# Antibody substitutions against an alkylmercury lyase

The target was an alkylmercury lyase from Promicromonosporaceae, possibly a single domain of it. The site consisted mostly of loops, with a short helical stretch.

Target sequence: MKVELLVVDACPNEAPARDVLRRVLDRVGVNVPIATVVIADDDQAQRYGFHGSPSFHVDGQDVFPVPGARPGVACRVYPTSAGLRGVPDDEALAAAVAARAAR

Starting antibody Fv: VH: QVQLVQSGAEVKKPGSSVKVSCKASGGTFSSSIYHWVRQAPGQGLEWMGEILPELGYTDYNQRFKGRVTITADESTSTAYMELSSLRSEDTAVYYCARPKDLTHPVVLAIWGQGTLVTVSS VL: DIVMTQTPLSLSVTPGQPASISCRSSQSLLYNDHSTELHWYLQKPGQSPQLLIYEASNRASGVPDRFSGSGSGTDFTLKISRVEAEDVGVYYCMQIHKYPFTFGQGTKLEIK

A model of the two together, with the target as the first chain:
Amino acid sequence: MKVELLVVDACPNEAPARDVLRRVLDRVGVNVPIATVVIADDDQAQRYGFHGSPSFHVDGQDVFPVPGARPGVACRVYPTSAGLRGVPDDEALAAAVAARAAR
Amino acid sequence: QVQLVQSGAEVKKPGSSVKVSCKASGGTFSSSIYHWVRQAPGQGLEWMGEILPELGYTDYNQRFKGRVTITADESTSTAYMELSSLRSEDTAVYYCARPKDLTHPVVLAIWGQGTLVTVSS
Amino acid sequence: DIVMTQTPLSLSVTPGQPASISCRSSQSLLYNDHSTELHWYLQKPGQSPQLLIYEASNRASGVPDRFSGSGSGTDFTLKISRVEAEDVGVYYCMQIHKYPFTFGQGTKLEIK
């Protein structure tokens, strides 16, 4: 199982996103390292299917798919229990990771 | 520079509705979040709700549940707030506001000029 | 709802003197151990609110360095090192930790 955190350079949400992802992985019992991927341009965004910083991929797939959205170097927001934020709720990410791990 | 220009002042009777517009210029409309905040005369600020046009996401302060509707029209770069079943307590200045960018989606860096809505019997 | 309590509600300051405004929340505003979801706004007479400080301590673009914010958890302070005439208005703290987002009652700053 490969877990990736995809960000743009100097993303202010990289550290909070890593912390959420580490907590979620521990909670669901997935003991793997987080691979950080820095997306530098739109060509890389296209190759990785990157829909904004931060993104979370399991086995190369975005755990929050956005059908029809164009990949690109941009900020990403997530709906949360406290409104729109730069990282998802622990519960939402845990559910998304667990769904991918069951495949 | 993004600017938010709101519709003009309105005088309304109790029980009617008002729809305030907030036109964005100088930036990308659909990739931001638009918030509505009101201020009754001599009172503080009250957050009413938000919309993210790109995802069709809305959320509202429960104190207005059933009375407030926030919408957006991407073709005109305009956000709207509609308040129904007006009461005299709804007399206020209504502001729209947005962040500078999505790094801080609820940091209200850019504000409209405000729209006075007077509800009088 | 998270209740935001500002003190004082009004203060009158001699130009050139410091001012301090306190904001207390009914719950911690720390988000994911990385940021504090507390912002400060100034509403000058007859104007829309304007952003001063975001995430407790970061000055917004164009805000003079005589303004500073501090605090964590539930207790927050806005300081003006030397009050000037253009600083007159009402100062609001705002929490964005939980829906509905809420403001303090406001602190009116006047010049003596």

All structures and binding outcomes here were computed, and none was measured experimentally. HC and LC mark the antibody's heavy and light chains, each numbered sequentially, and unprefixed residues belong to the target.

Initially, the HC lay against P12, V77, P79 and L84, while LC contacts included P16, A82, G83 and R85. Each step was compared with the reference, the best design so far, and substitutions were carried forward only where stated.

## Step 1: LC F to I at position 101

Isoleucine left predicted binding about the same. The phenylalanine had only grazed A82 and R85, and its replacement made no stable contact, so the ring probably contributed little.

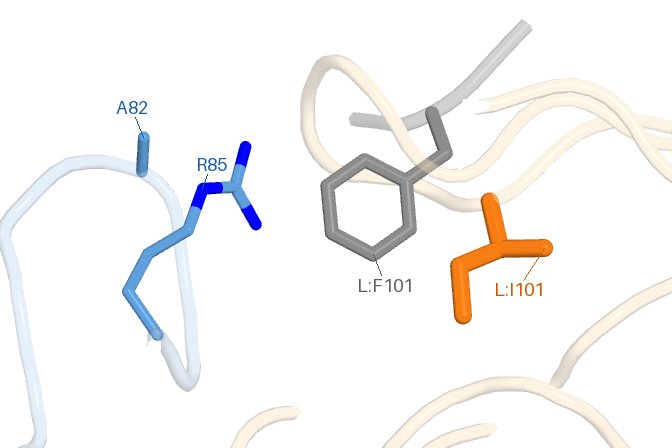
LC F to I at position 101 near A82 and R85, with the old side chain gray, the new orange and target residues blue. Each close-up shows one of several predicted models, with close polar atoms joined by dashes; the description keeps to bonds found in a majority of the models.

## Step 2: HC Y to N at position 57, LC I to V at position 96

This pair was predicted to weaken binding. HC Y57 had rested on P79 and L84, and the LC I96 backbone had hydrogen-bonded to R85. The variant could not be placed reliably, so lost aromatic packing was only a possible cause.

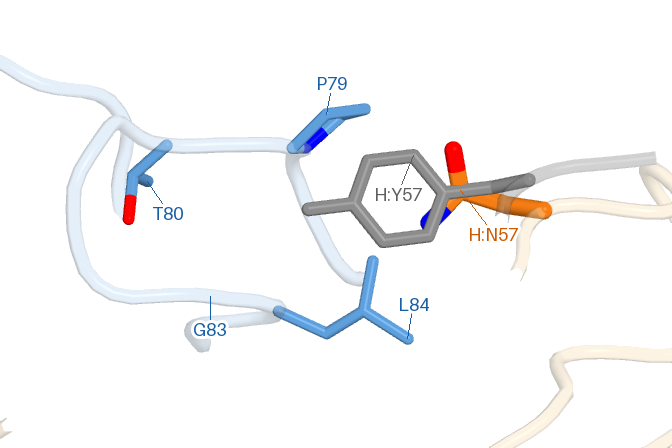
HC Y to N at position 57 near P79 and L84.

## Step 3: HC Y to T at position 57, HC V to W at position 106

Predicted binding weakened with threonine and tryptophan. The pair removed the ring covering P79 and L84 and added bulk where valine had brushed L84 and R85. Without a dependable model of the complex, neither could be singled out.

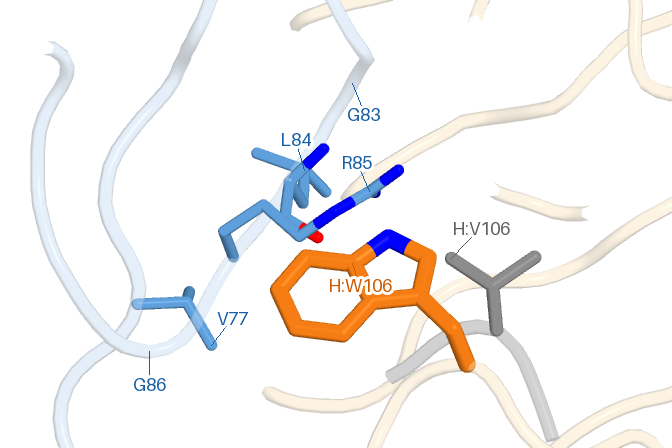
HC V to W at position 106 near L84 and R85, overlaid on the earlier pose.

## Step 4: HC E to R at position 50

The charge reversal was predicted to weaken binding. Glutamate had scarcely reached G83 and L84, and the variant's placement was uncertain, so the contacts offered no explanation.

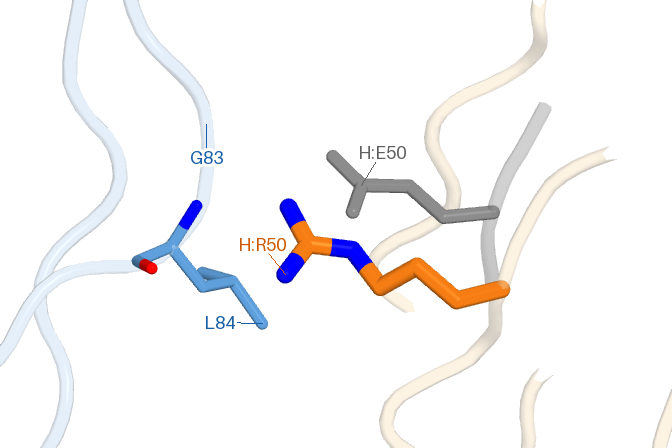
HC E to R at position 50 near G83 and L84.

## Step 5: LC S to F at position 35

Phenylalanine was predicted to strengthen binding and joined the reference. Serine had made no lasting contact, whereas the ring lay against P16, plausibly burying that proline's nonpolar surface. HC L55 also gained contact with P79.

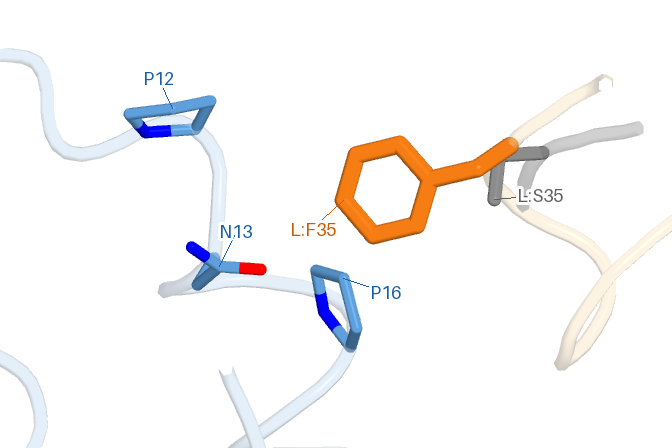
LC S to F at position 35 near P12, N13 and P16.

## Step 6: HC P to W at position 105, LC Y to T at position 31

Together, these substitutions weakened predicted binding. Tryptophan kept proline's contact with V77 and reached R85, but threonine lost tyrosine's packing against R85. Contacts with P12, A15 and P16 were also lost elsewhere.

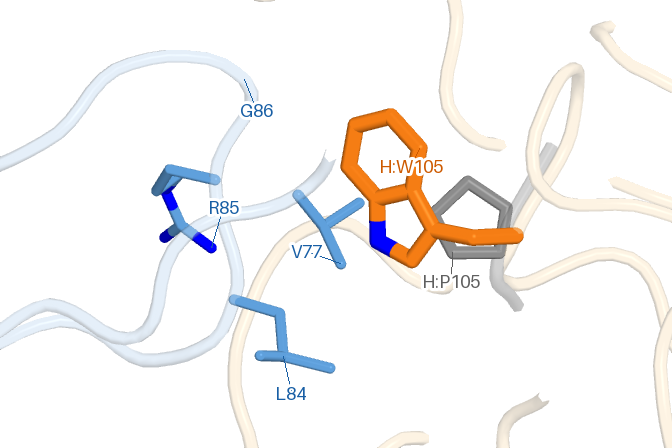
HC P to W at position 105 near V77 and R85, with the old binder overlaid on the new pose.

## Step 7: HC Y to L at position 57, LC N to W at position 32

Much weaker binding was predicted for this pair. Leucine replaced the ring on P79 and L84, and bulky tryptophan replaced an asparagine that had skimmed P16 and V87. No trustworthy pose emerged to show which mattered.

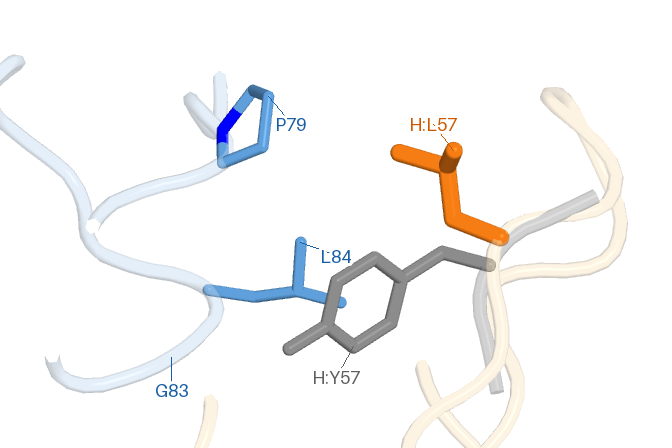
HC Y to L at position 57 near P79, G83 and L84.

## Step 8: HC L to Q at position 52, HC T to R at position 103

These substitutions were predicted to strengthen binding greatly, and both were kept. Glutamine retained leucine's contact with L84 and added V77. Threonine had touched only P12, whereas arginine also met C75 and hydrogen-bonded to the D9 and A10 backbones. Its reach and hydrogen-bond donors suited that loop, although its contribution was not isolated.

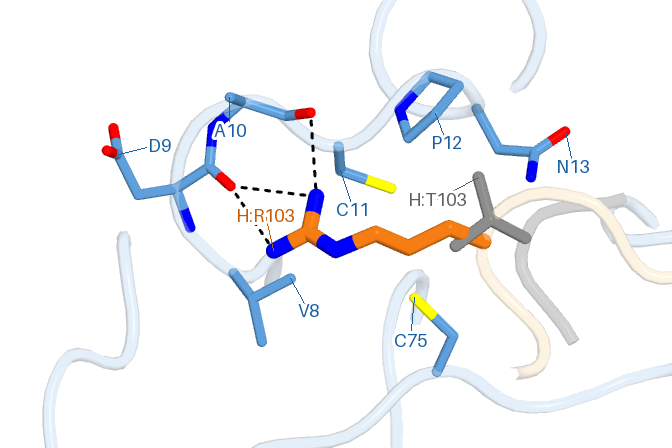
HC T to R at position 103 near D9, A10, P12 and C75.

## Step 9: HC V to R at position 106, LC H to V at position 34

Predicted binding strengthened, and this variant became the reference. HC R106 kept valine's packing on R85 and added hydrogen bonds to the A82 and L84 backbones. LC V34 gave up histidine's contacts with A15, P16 and D19. The new bonds, including one from LC Y99 to the L84 backbone, may have outweighed those losses and the repulsion between neighboring arginines.

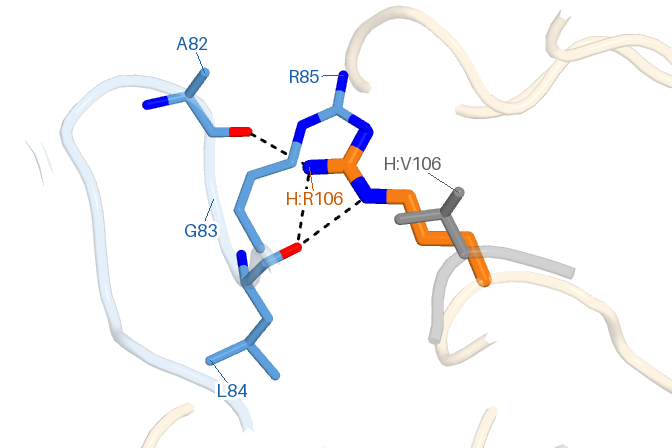
HC V to R at position 106 near A82, L84 and R85.

## Step 10: LC Y to G at position 31

Glycine was predicted to weaken binding sharply. Tyrosine's packing against R85 vanished with no other contact changing, suggesting that the ring mattered, though glycine may also have loosened the loop.

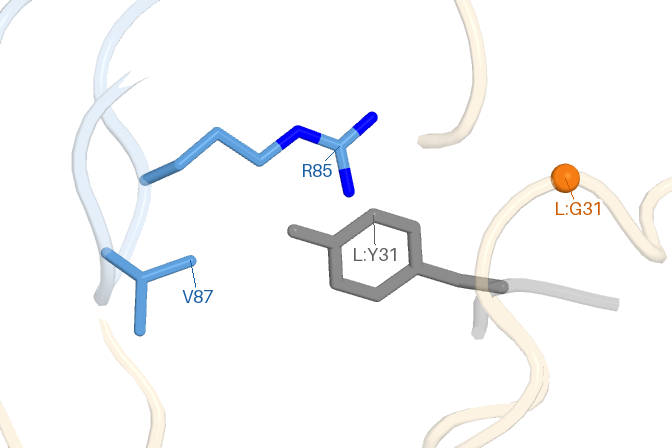
LC Y to G at position 31 near R85 and V87.

## Step 11: HC E to M at position 54, HC R to L at position 106

The two nonpolar replacements greatly weakened predicted binding. Methionine touched V66 just as glutamate had. Leucine barely reached L84 and R85 and lacked arginine's bonds to the target backbone, making it the likelier cause.

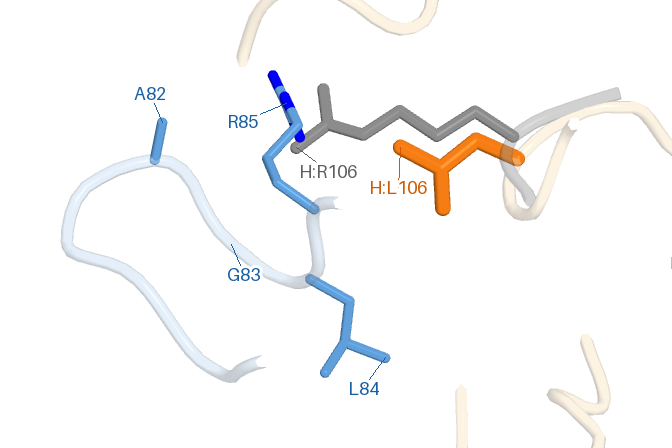
HC R to L at position 106 near A82, L84 and R85.

## Step 12: HC L to R at position 102

Weaker binding was predicted with arginine here. Leucine had lain along C75, R76 and V77, while arginine touched A74 and bonded to the R70 and C75 backbones. Neighboring HC R103 lost D9, A10 and P12, apparently a poor trade.

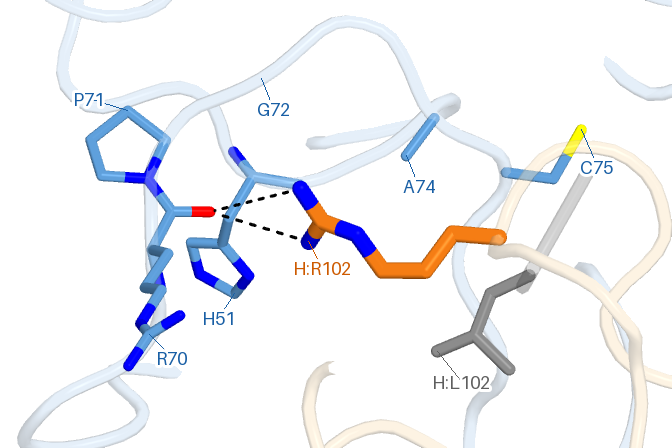
HC L to R at position 102 near R70, A74 and C75, with the old binder overlaid on the new pose.

## Step 13: HC R to W at position 103, LC H to Y at position 97

This combination was predicted to weaken binding severely. Tryptophan touched V8, C11, P12, S53 and C75 but lost arginine's hydrogen bonds to D9 and A10. LC Y97 preserved histidine's backbone bond to R85, so the likelier problem was that packing could not replace arginine's polar contacts.

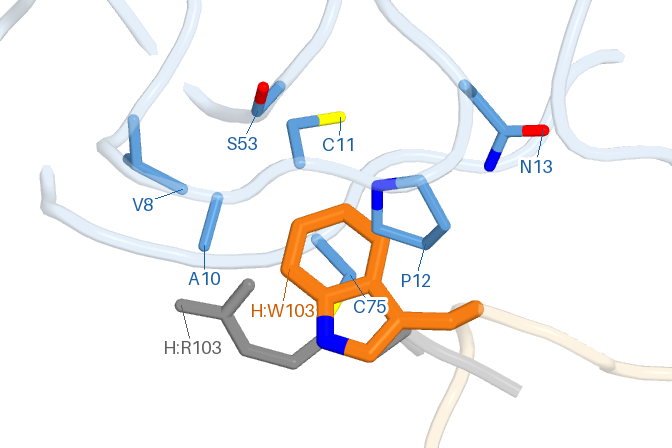
HC R to W at position 103 near V8, A10, P12 and C75.

## Step 14: HC L to M at position 55, HC Y to F at position 57

These conservative substitutions weakened predicted binding. Methionine settled on V66, which leucine had only brushed. Phenylalanine kept P79 and L84 but lost G83, hinting at a role for tyrosine's hydroxyl. Nearby, HC Q52 lost L84 and HC E54 lost V66.

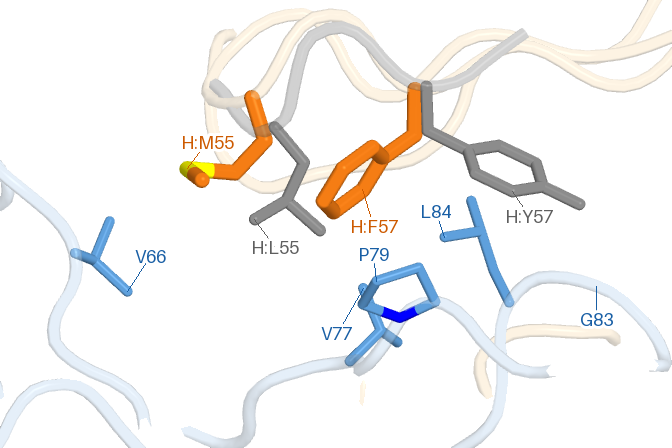
HC L to M at position 55 and Y to F at position 57 near V66, P79, G83 and L84.

## Step 15: HC L to M at position 102, HC R to E at position 106

Predicted binding was far weaker with this pair. Methionine kept V77 but lost C75 and R76. Glutamate bonded to the L84 backbone but lost arginine's contacts with A82 and R85, forming no salt bridge despite its complementary charge.

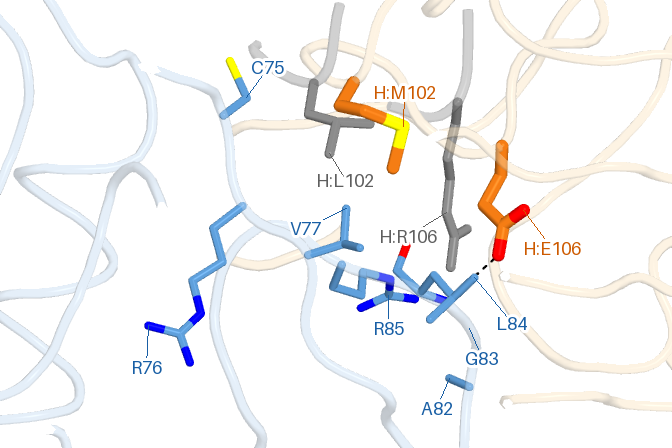
HC L to M at position 102 and R to E at position 106 near V77, L84 and R85.

## Step 16: LC F to V at position 35, LC H to Y at position 97

Valine and tyrosine made little difference to predicted binding. Valine lost the ring's contacts with P12 and P16, while LC Y97 kept the backbone bond to R85. Either the ring had become dispensable or tyrosine compensated, and the contacts did not reveal which.

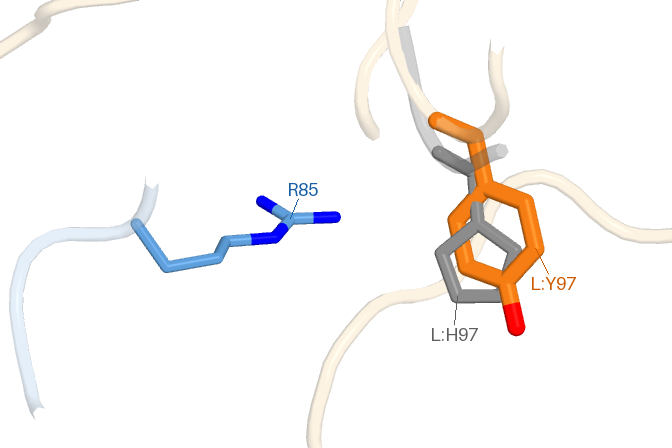
LC H to Y at position 97 near R85.

## Step 17: HC L to W at position 55

Tryptophan was predicted to weaken binding. Unlike the loosely touching leucine, it pressed against V66 and P79 and bonded to the V77 backbone. However, HC Y57 lost P79, suggesting that the larger ring displaced a more useful contact.

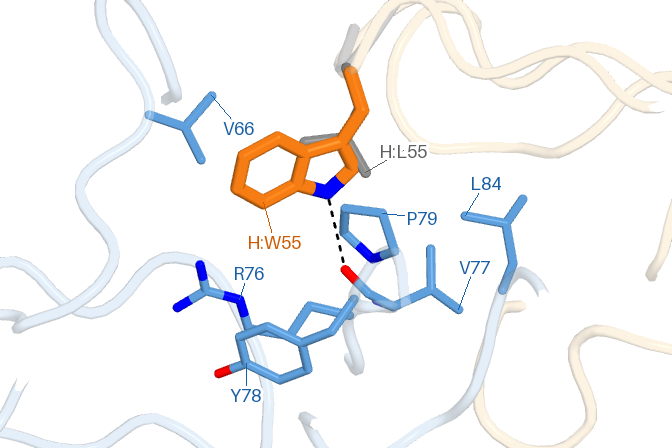
HC L to W at position 55 near V66, V77 and P79.

## Step 18: LC N to P at position 32, LC I to M at position 96

Proline and methionine together weakened predicted binding. Neither position had a firm target contact before or after, though asparagine had grazed P16. The effect was probably indirect, since LC E37 lost its salt bridge to R85.

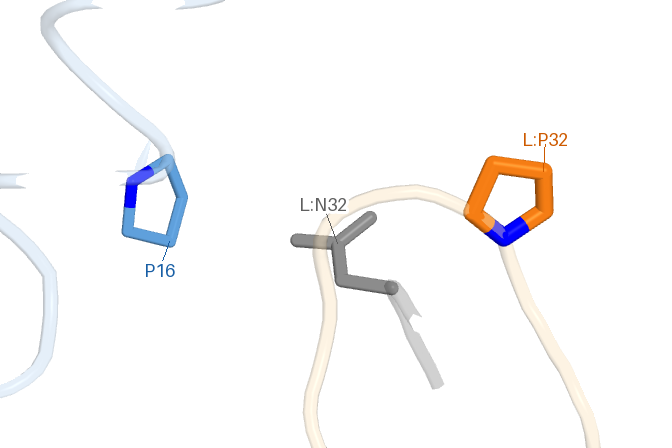
LC N to P at position 32 near P16.

## The best design and what this target wanted

The step 9 design was best, with far stronger predicted binding than the start. It carried HC Q52, HC R103, HC R106, LC V34 and LC F35.

Final sequence: VH: QVQLVQSGAEVKKPGSSVKVSCKASGGTFSSSIYHWVRQAPGQGLEWMGEIQPELGYTDYNQRFKGRVTITADESTSTAYMELSSLRSEDTAVYYCARPKDLRHPRVLAIWGQGTLVTVSS VL: DIVMTQTPLSLSVTPGQPASISCRSSQSLLYNDVFTELHWYLQKPGQSPQLLIYEASNRASGVPDRFSGSGSGTDFTLKISRVEAEDVGVYYCMQIHKYPFTFGQGTKLEIK

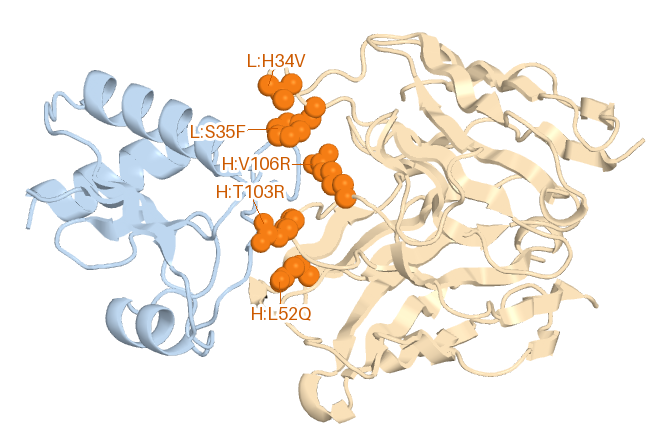
The final complex, with the target pale blue, the binder pale orange and side chains differing from the start as orange spheres.

The predictions favored long hydrogen-bond donors aimed at loop backbones: HC R103 at D9 and A10, and HC R106 at A82 and L84, although neither was varied alone. They also favored leucine at HC position 102 along C75 to V77, and tyrosine at HC position 57 over P79, G83 and L84. Around R85, they favored the ring of LC Y31 and apparently the acidic LC E37. A ring at LC position 35 helped initially, but its later value was unclear.

The predictions argued against replacing either arginine or tyrosine, placing arginine at HC positions 50 or 102, or putting tryptophan at HC position 55. Extra contacts tended not to help when a well-placed neighbor lost its own.